Interviewer: What is the starting design, and how does it sit on its target, a thioredoxin-like domain-containing protein from Actinomycetes?

The target: MIETSNQYSGQDHTGQKTVRVRASELIGRSWLNTGEKSLDLQALRGKIVILDFWTLCCINCLHVLDELRPLEEEFSDVLVTVGVHSPKFEHEADPVALAAAVDRYDIKHPVLDDPELTTWQAYTARAWPTLVVIDPEGYIMAHLSGEGHVQGLTSLVRELVAEHEEKGTLHRGDGPYVPRP

The starting antibody Fv: VH: EVQLVESGGGLVQPGGSLRLSCAASGFTFSDYYMNWVRQAPGKGLEWVGEIRSVSNRYTTHYAESVKGRFTISRDDSKNSLYLQMNSLKTEDTAVYYCARLQGSFIIGRDYEPGMDPWGQGTTVTVSS VL: DIVMTQTPLSLSVTPGQPASISCKSSQSKQHSLADIGLNWVLQKPGQSPQRLIYEASRRDSGVPDRFSGSGSGTDFTLKISRVEAEDVGVYYCMQLLETTTFGQGTKLEIK

In silico complex, binder last:
């Protein structure tokens, strides 16, 4: 895949130039919890997006699903979590096993089925779990490996809400998908 | 203040073994990846390997030049990083540094991705 | 493994003159986060390495503004606008989002 060069630069809170990295497209076999629709980054513009790279046999990944629930609830009108199922072993790539796990763990947010690790590789994920935060303009804001990041993540989301409300780039309301009942 | 102090270097014969230690202080050791980097006399920096944090199940990764001979471990209760070196070769002669790695990042925060700080180094000499 | 290639490997610079060091990654492709994991490190004579630049272009605390980093993707540059005597040492680029790798180093000396 050809990387899209990220040429946009701005300044951070220290006055130093920052490089803004454009989020790569979400590519995989299929979507769950979206009413059978595919999502893309254009549809997600205006929302803060958390990508949760996980696999169904990963205990730390299940802890992260639980850590994210309060955040998803608090920011439900501006935040979309997308689970990116990224198999560690061949047997985890079974779409029936994934659907069963999504039901078993009561996952309500969208899930992208990524059996070839295409999106995993585009986001340089190297460990399960990995969280990536994308701002309402489609730029990567965080890349967090392992569990235990909910405090820093909550703080970042609050800052992004304030910033993107000021800029007029935040879109409150329902997400671009049909939620799981 | 954040500090890393290596110890355990010395003179050893080829084929021998040596264990290096790195004592950490001034930060929450269990939150960080830890790395070993070496520098042969008159040469550049060469990454040896890393051990990840408890949140990543302490997984390890090694440079090809040391795979199967070196083992990295850590004891978070003692704020300590270790390098067990077996089957040592003359090419392993170097100053060995431990370094803290911030593997996760948040743009625009005081999360500064990179290898900082570095210890002062401990010298390993493998010679007949 | 990713190879980081630095040029030049040695610089001899008159005080007050600029210096420029190039770092190129053998990584041919798809790591949109390469910039974020790109560090520059200085090892002064007789000292341990110290980080100068993180995220390709951001100066660490206490680093003078005559140091600047730039570049993206596979091509990165460290510039010193006016070299001073305290700048002598060996400069390394390194990438951190894969298994960590260092450039060969660029030795900076004063003429």

Designer: All structures and binding effects here are computed, and none has been tested experimentally. Numbering is sequential along each chain; binder residues carry VH or VL, and the rest are the target's.

CDR-H3 lies along a target strand, with VH Phe105 and VH Ile107 forming backbone hydrogen bonds to His143 and Met141. CDR-H2 reaches Asn60 and Arg126, CDR-L1 covers Val21 and Thr124, and CDR-L2 meets Asp12.

Interviewer: What does VH R57S do in CDR-H2?

Designer: It is predicted to strengthen binding and enters the parent sequence, the best design so far. Arginine only grazes Asn60, whereas serine hydrogen-bonds to it, suggesting that a short polar group fits better.

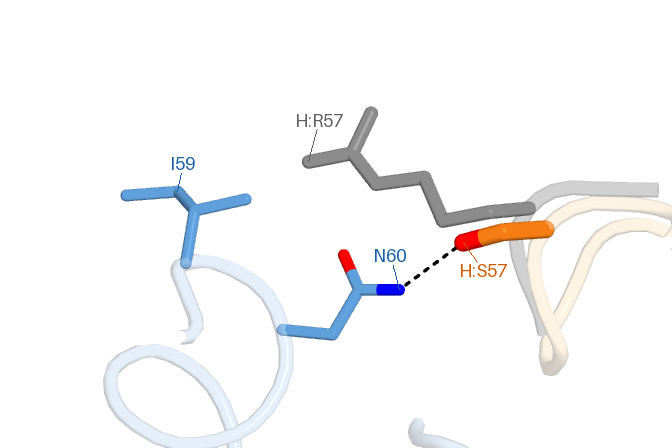
VH R57S near Ile59 and Asn60, with the old side chain gray, the new one orange and target residues blue. Dashes in these pictures mark polar contacts in a single prediction; the discussion ignores those that don't recur across predictions.

Interviewer: And VH G103D, in CDR-H3?

Designer: This mutation is predicted to be beneficial and is kept. Glycine has no steady contact, while aspartate forms a salt bridge with Arg126 and a hydrogen bond to Ser145. CDR-L1 also gains contacts with Gln121 and Ala122, although VL Glu98 loses its bond to Arg126.

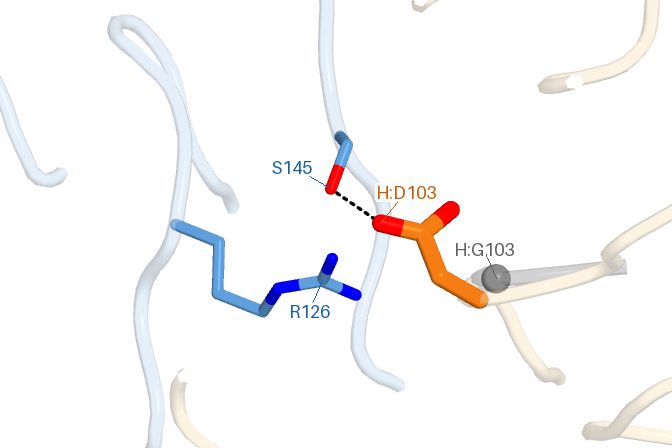
VH G103D with Arg126 and Ser145.

Interviewer: How does VL R58T fare in CDR-L2?

Designer: It is predicted to weaken binding, so arginine stays. Threonine loses the packing and salt bridge with Asp12, probably because it is short and uncharged. The neighboring VL Arg59 also loses its backbone bond to Gln16.

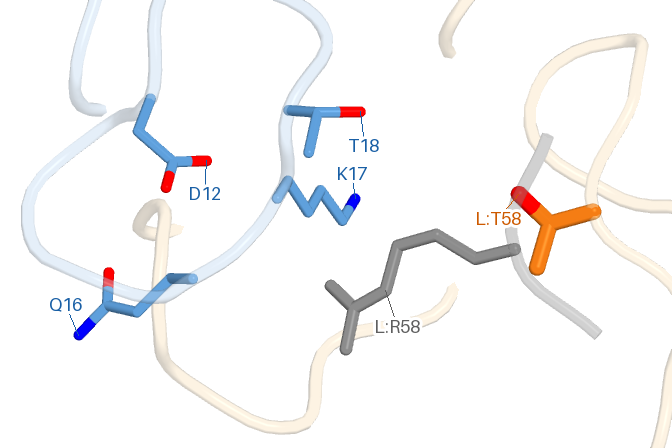
VL R58T with Asp12, Gln16, Lys17 and Thr18.

Interviewer: What about VH E50D in CDR-H2 with VL L33Q in CDR-L1?

Designer: The pair is predicted to be deleterious and is dropped. Aspartate, one carbon shorter than glutamate, loses the salt bridge to Arg126. Glutamine still rests against Thr124 and His143, but brings a polar amide beside hydrophobic Ile140. Either change could be responsible.

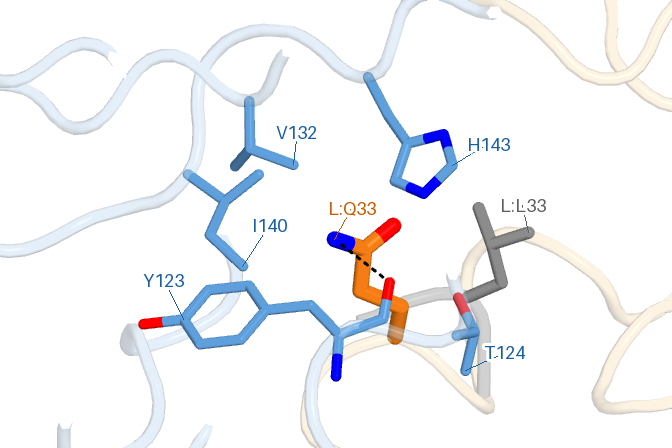
VL L33Q with Tyr123, Thr124, Val132, Ile140 and His143.

Interviewer: And VH S55P with VL S32R, in those same loops?

Designer: Together they are predicted to weaken binding, leaving the parent sequence unchanged. Proline gains a backbone bond to Asn60. Arginine, however, loses serine's backbone bond with Ala122 and only skims the surface around Val21, while VL His31 no longer packs against Gln121. The CDR-L1 losses may be the cause, but neither mutation is tested alone.

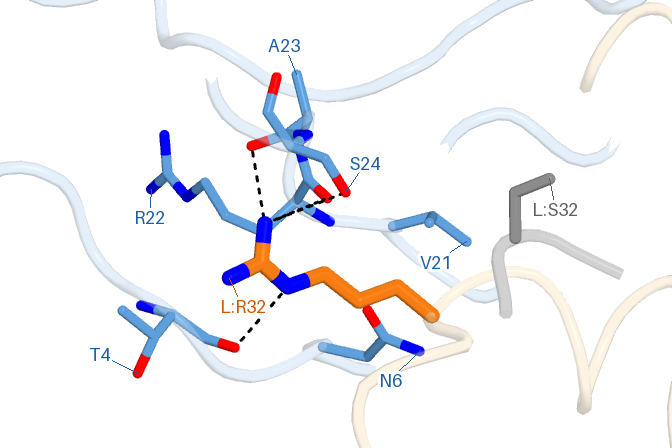
VL S32R near Asn6, Val21, Arg22 and Ser24, with the old binder overlaid on the new pose.

Interviewer: What happens with VH F105W in CDR-H3?

Designer: It is predicted to be neutral, and phenylalanine remains. Tryptophan keeps the backbone bond with His143 and extends the packing to Ile140 and Met141, yet the wider coverage brings no evident advantage.

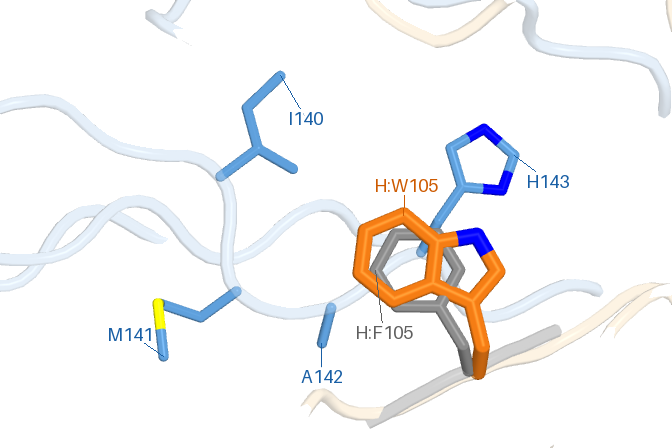
VH F105W with Ile140, Met141, Ala142 and His143.

Interviewer: How about VL G37F in CDR-L1?

Designer: Binding is predicted to strengthen, so the mutation carries forward. Where glycine makes no lasting contact, phenylalanine lies against Thr124 and His143. The ring plausibly fills unused space on the patch that VL Leu33 also covers.

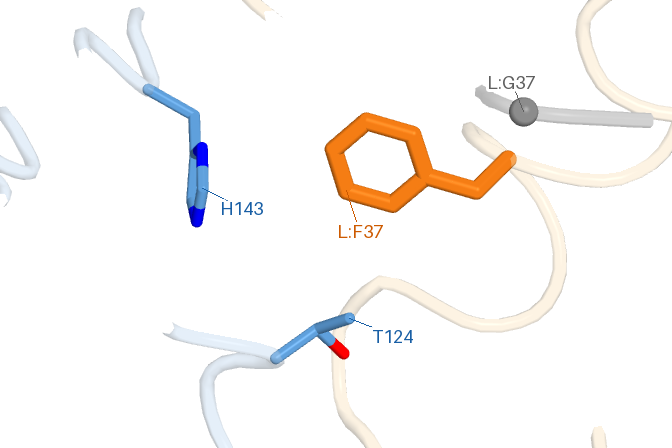
VL G37F with Thr124 and His143.

Interviewer: Back in CDR-H3, what does VH D103T do?

Designer: The predicted effect is neutral, and aspartate stays. Threonine gives up the Arg126 salt bridge and the Ser145 hydrogen bond, while VH Tyr33 and VH Asn56 gain bonds to Ser145. They may compensate, and the negative charge appears dispensable.

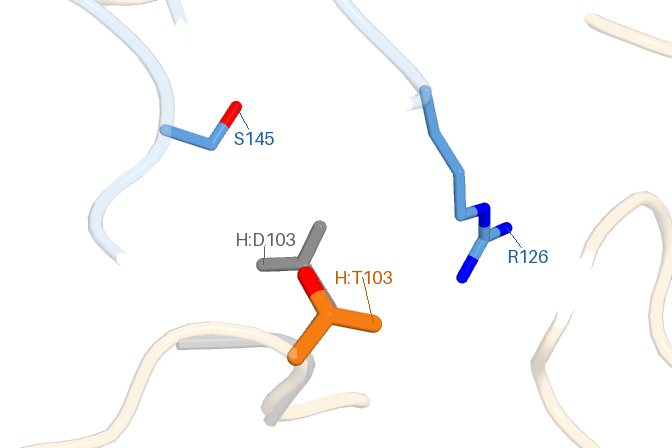
VH D103T with Arg126 and Ser145.

Interviewer: What of VH S104F in CDR-H3 with VL I36L in CDR-L1?

Designer: This combination is predicted to be deleterious and is set aside. Phenylalanine still meets Leu144 but lacks the hydroxyl that bonds to the Ser145 backbone. Leucine preserves the Val21 contact, though VL Leu33 loses its packing against Thr124 and His143. The trial cannot separate these effects.

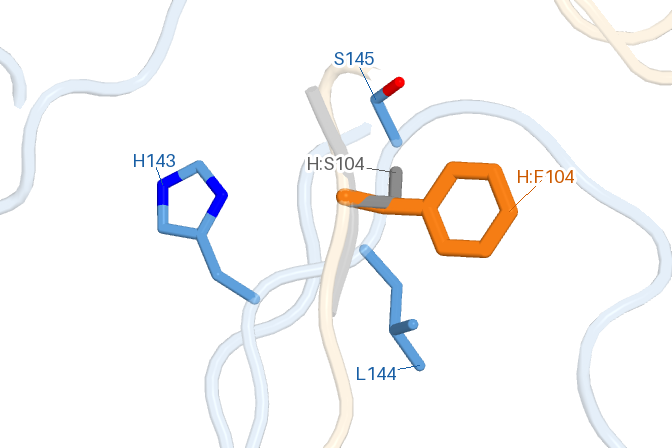
VH S104F with His143, Leu144 and Ser145.

Interviewer: And VL S57D in CDR-L2?

Designer: It is predicted to leave binding about the same and is not kept. Serine lightly brushes Gln16 and Val19, and aspartate only Gln16, so the position seems peripheral.

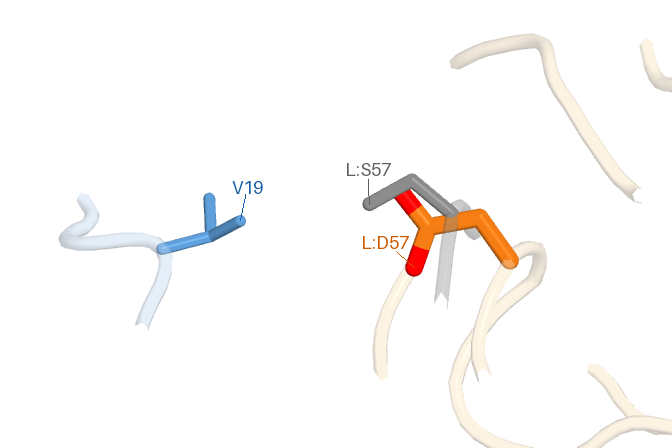
VL S57D with Val19.

Interviewer: What comes of VL L33S in CDR-L1 with VL R59S in CDR-L2?

Designer: They are predicted to weaken binding greatly, and both are discarded. The antibody adopts a different pose. VL Leu33 nestles among Val21, Thr124, Ile140 and His143, whereas its replacement sits by Pro87, Leu117 and Trp128. VL Ser59 loses arginine's contacts with Gln16. Removing a hydrophobic anchor could explain the shift, but both mutations may contribute.

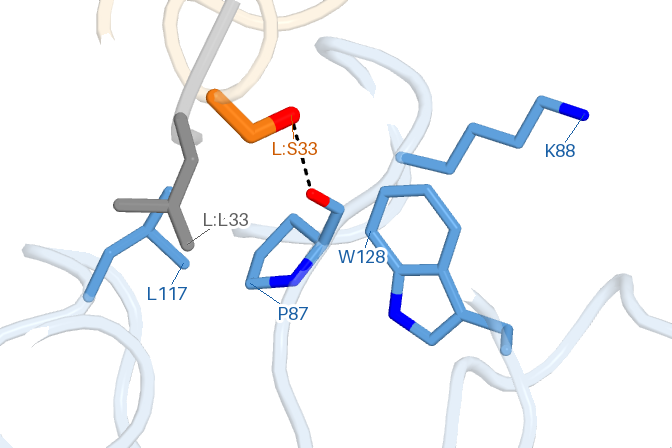
VL L33S near Pro87, Lys88, Leu117 and Trp128, with the old binder overlaid on the new pose.

Interviewer: What about VH Y33W in CDR-H1 with VL S32V in CDR-L1?

Designer: The pair is predicted to be beneficial and joins the parent sequence. Tryptophan packs against Ala127, which tyrosine hardly reaches. Valine trades serine's side-chain hydrogen bonds for packing against Val21 and Ser24, while keeping the backbone bond with Ala122. Closer packing may outweigh the loss of the salt bridge from VH Asp103 to Arg126, though neither mutation can be credited alone.

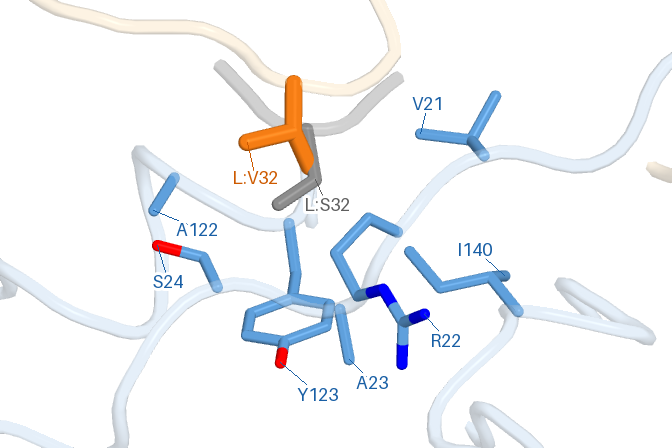
VL S32V with Val21, Ser24, Ala122 and nearby target residues.

Interviewer: How does VH R52T fare in CDR-H2?

Designer: It is predicted to strengthen binding and is retained. Threonine loses arginine's hydrogen bond to the Arg126 backbone and scarcely reaches Ala127. However, VH Glu50 regains its salt bridge with Arg126, VH Trp33 packs against Ser145, and the VH Val54 backbone bonds to Asn60. Removing a bulky positive group near Arg126 probably lets these neighbors settle in.

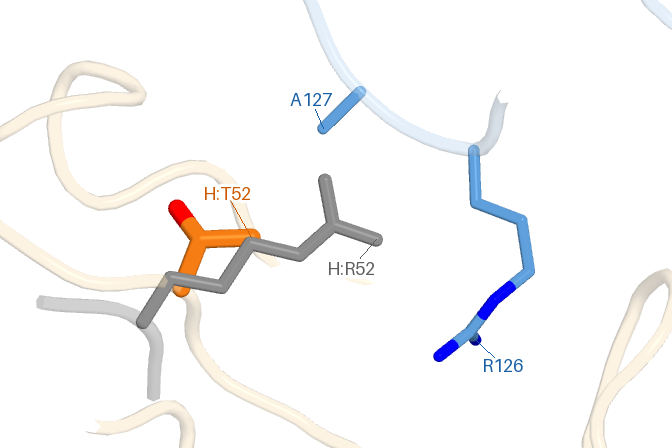
VH R52T with Arg126 and Ala127.

Interviewer: And VH D103F in CDR-H3?

Designer: That is predicted to be neutral, so aspartate remains. Phenylalanine exchanges the polar bonds for packing against Thr124, Arg126 and His143. Since threonine and phenylalanine each match aspartate, the advantage over glycine may come from filling space or restraining the loop.

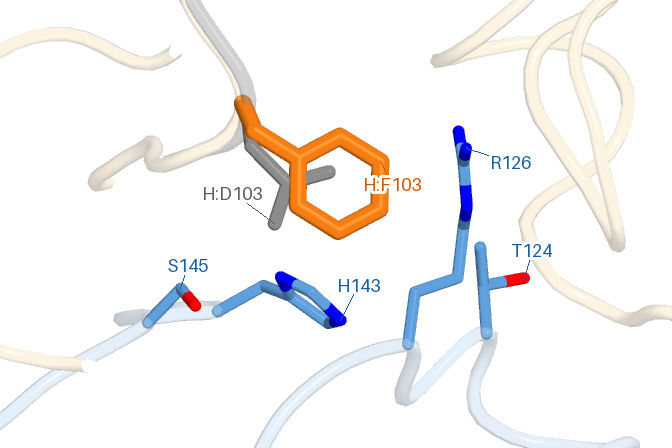
VH D103F with Thr124, Arg126, His143 and Ser145.

Interviewer: What does VH S55D do in CDR-H2?

Designer: Its predicted effect is neutral, and serine stays. Both residues lie against Gly146 and Glu147 and bond to Asn60 and Glu147 through their own backbone, which may explain the tolerance.

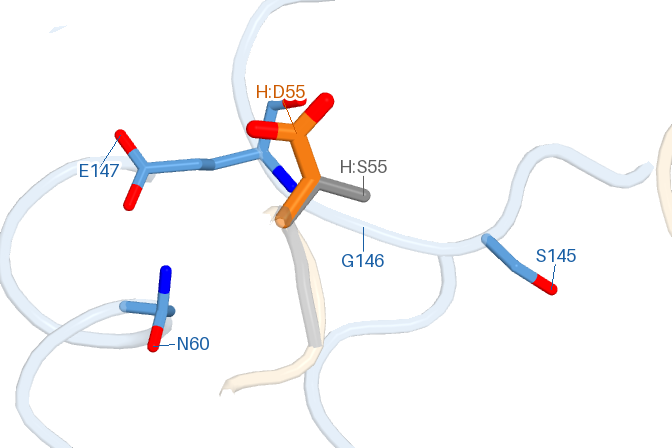
VH S55D with Asn60, Ser145, Gly146 and Glu147.

Interviewer: Which design ranks highest overall?

Designer: The one carrying VH Y33W, R52T, R57S and G103D with VL S32V and G37F. Together they are predicted to strengthen binding greatly over the start, and the interface is modeled with confidence.

Its sequence: VH: EVQLVESGGGLVQPGGSLRLSCAASGFTFSDYWMNWVRQAPGKGLEWVGEITSVSNSYTTHYAESVKGRFTISRDDSKNSLYLQMNSLKTEDTAVYYCARLQDSFIIGRDYEPGMDPWGQGTTVTVSS VL: DIVMTQTPLSLSVTPGQPASISCKSSQSKQHVLADIFLNWVLQKPGQSPQRLIYEASRRDSGVPDRFSGSGSGTDFTLKISRVEAEDVGVYYCMQLLETTTFGQGTKLEIK

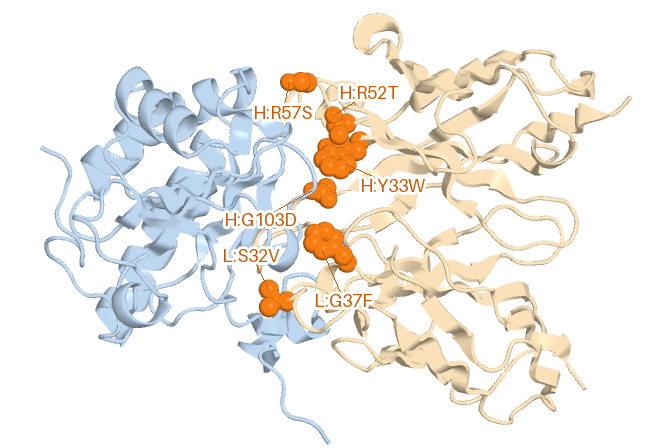
The final complex, with the target pale blue, the binder pale orange and side chains that differ from the start as orange spheres.

Interviewer: So what does this target want from a binder?

Designer: The predictions favor a CDR-H3 paired with the strand from Met141 to Ser145, with hydrophobic side chains at VH 105 to 107, serine at VH 104 and more than glycine at VH 103. They favor nonpolar residues at VL 32, 33 and 37, covering Val21, Thr124, Ile140 and His143, and arginine at VL 58 opposite Asp12. Around Arg126, the preferred combination is VH Trp33, VH Glu50 and VH Thr52, while Asn60 suits a short polar partner at VH 57.

They disfavor arginine at VH 52 and 57, and losing it at VL 58. With less certainty, because the evidence comes from paired mutations, they also disfavor polar residues at VL 33, arginine at VL 32, a shorter acid at VH 50 and a large ring at VH 104.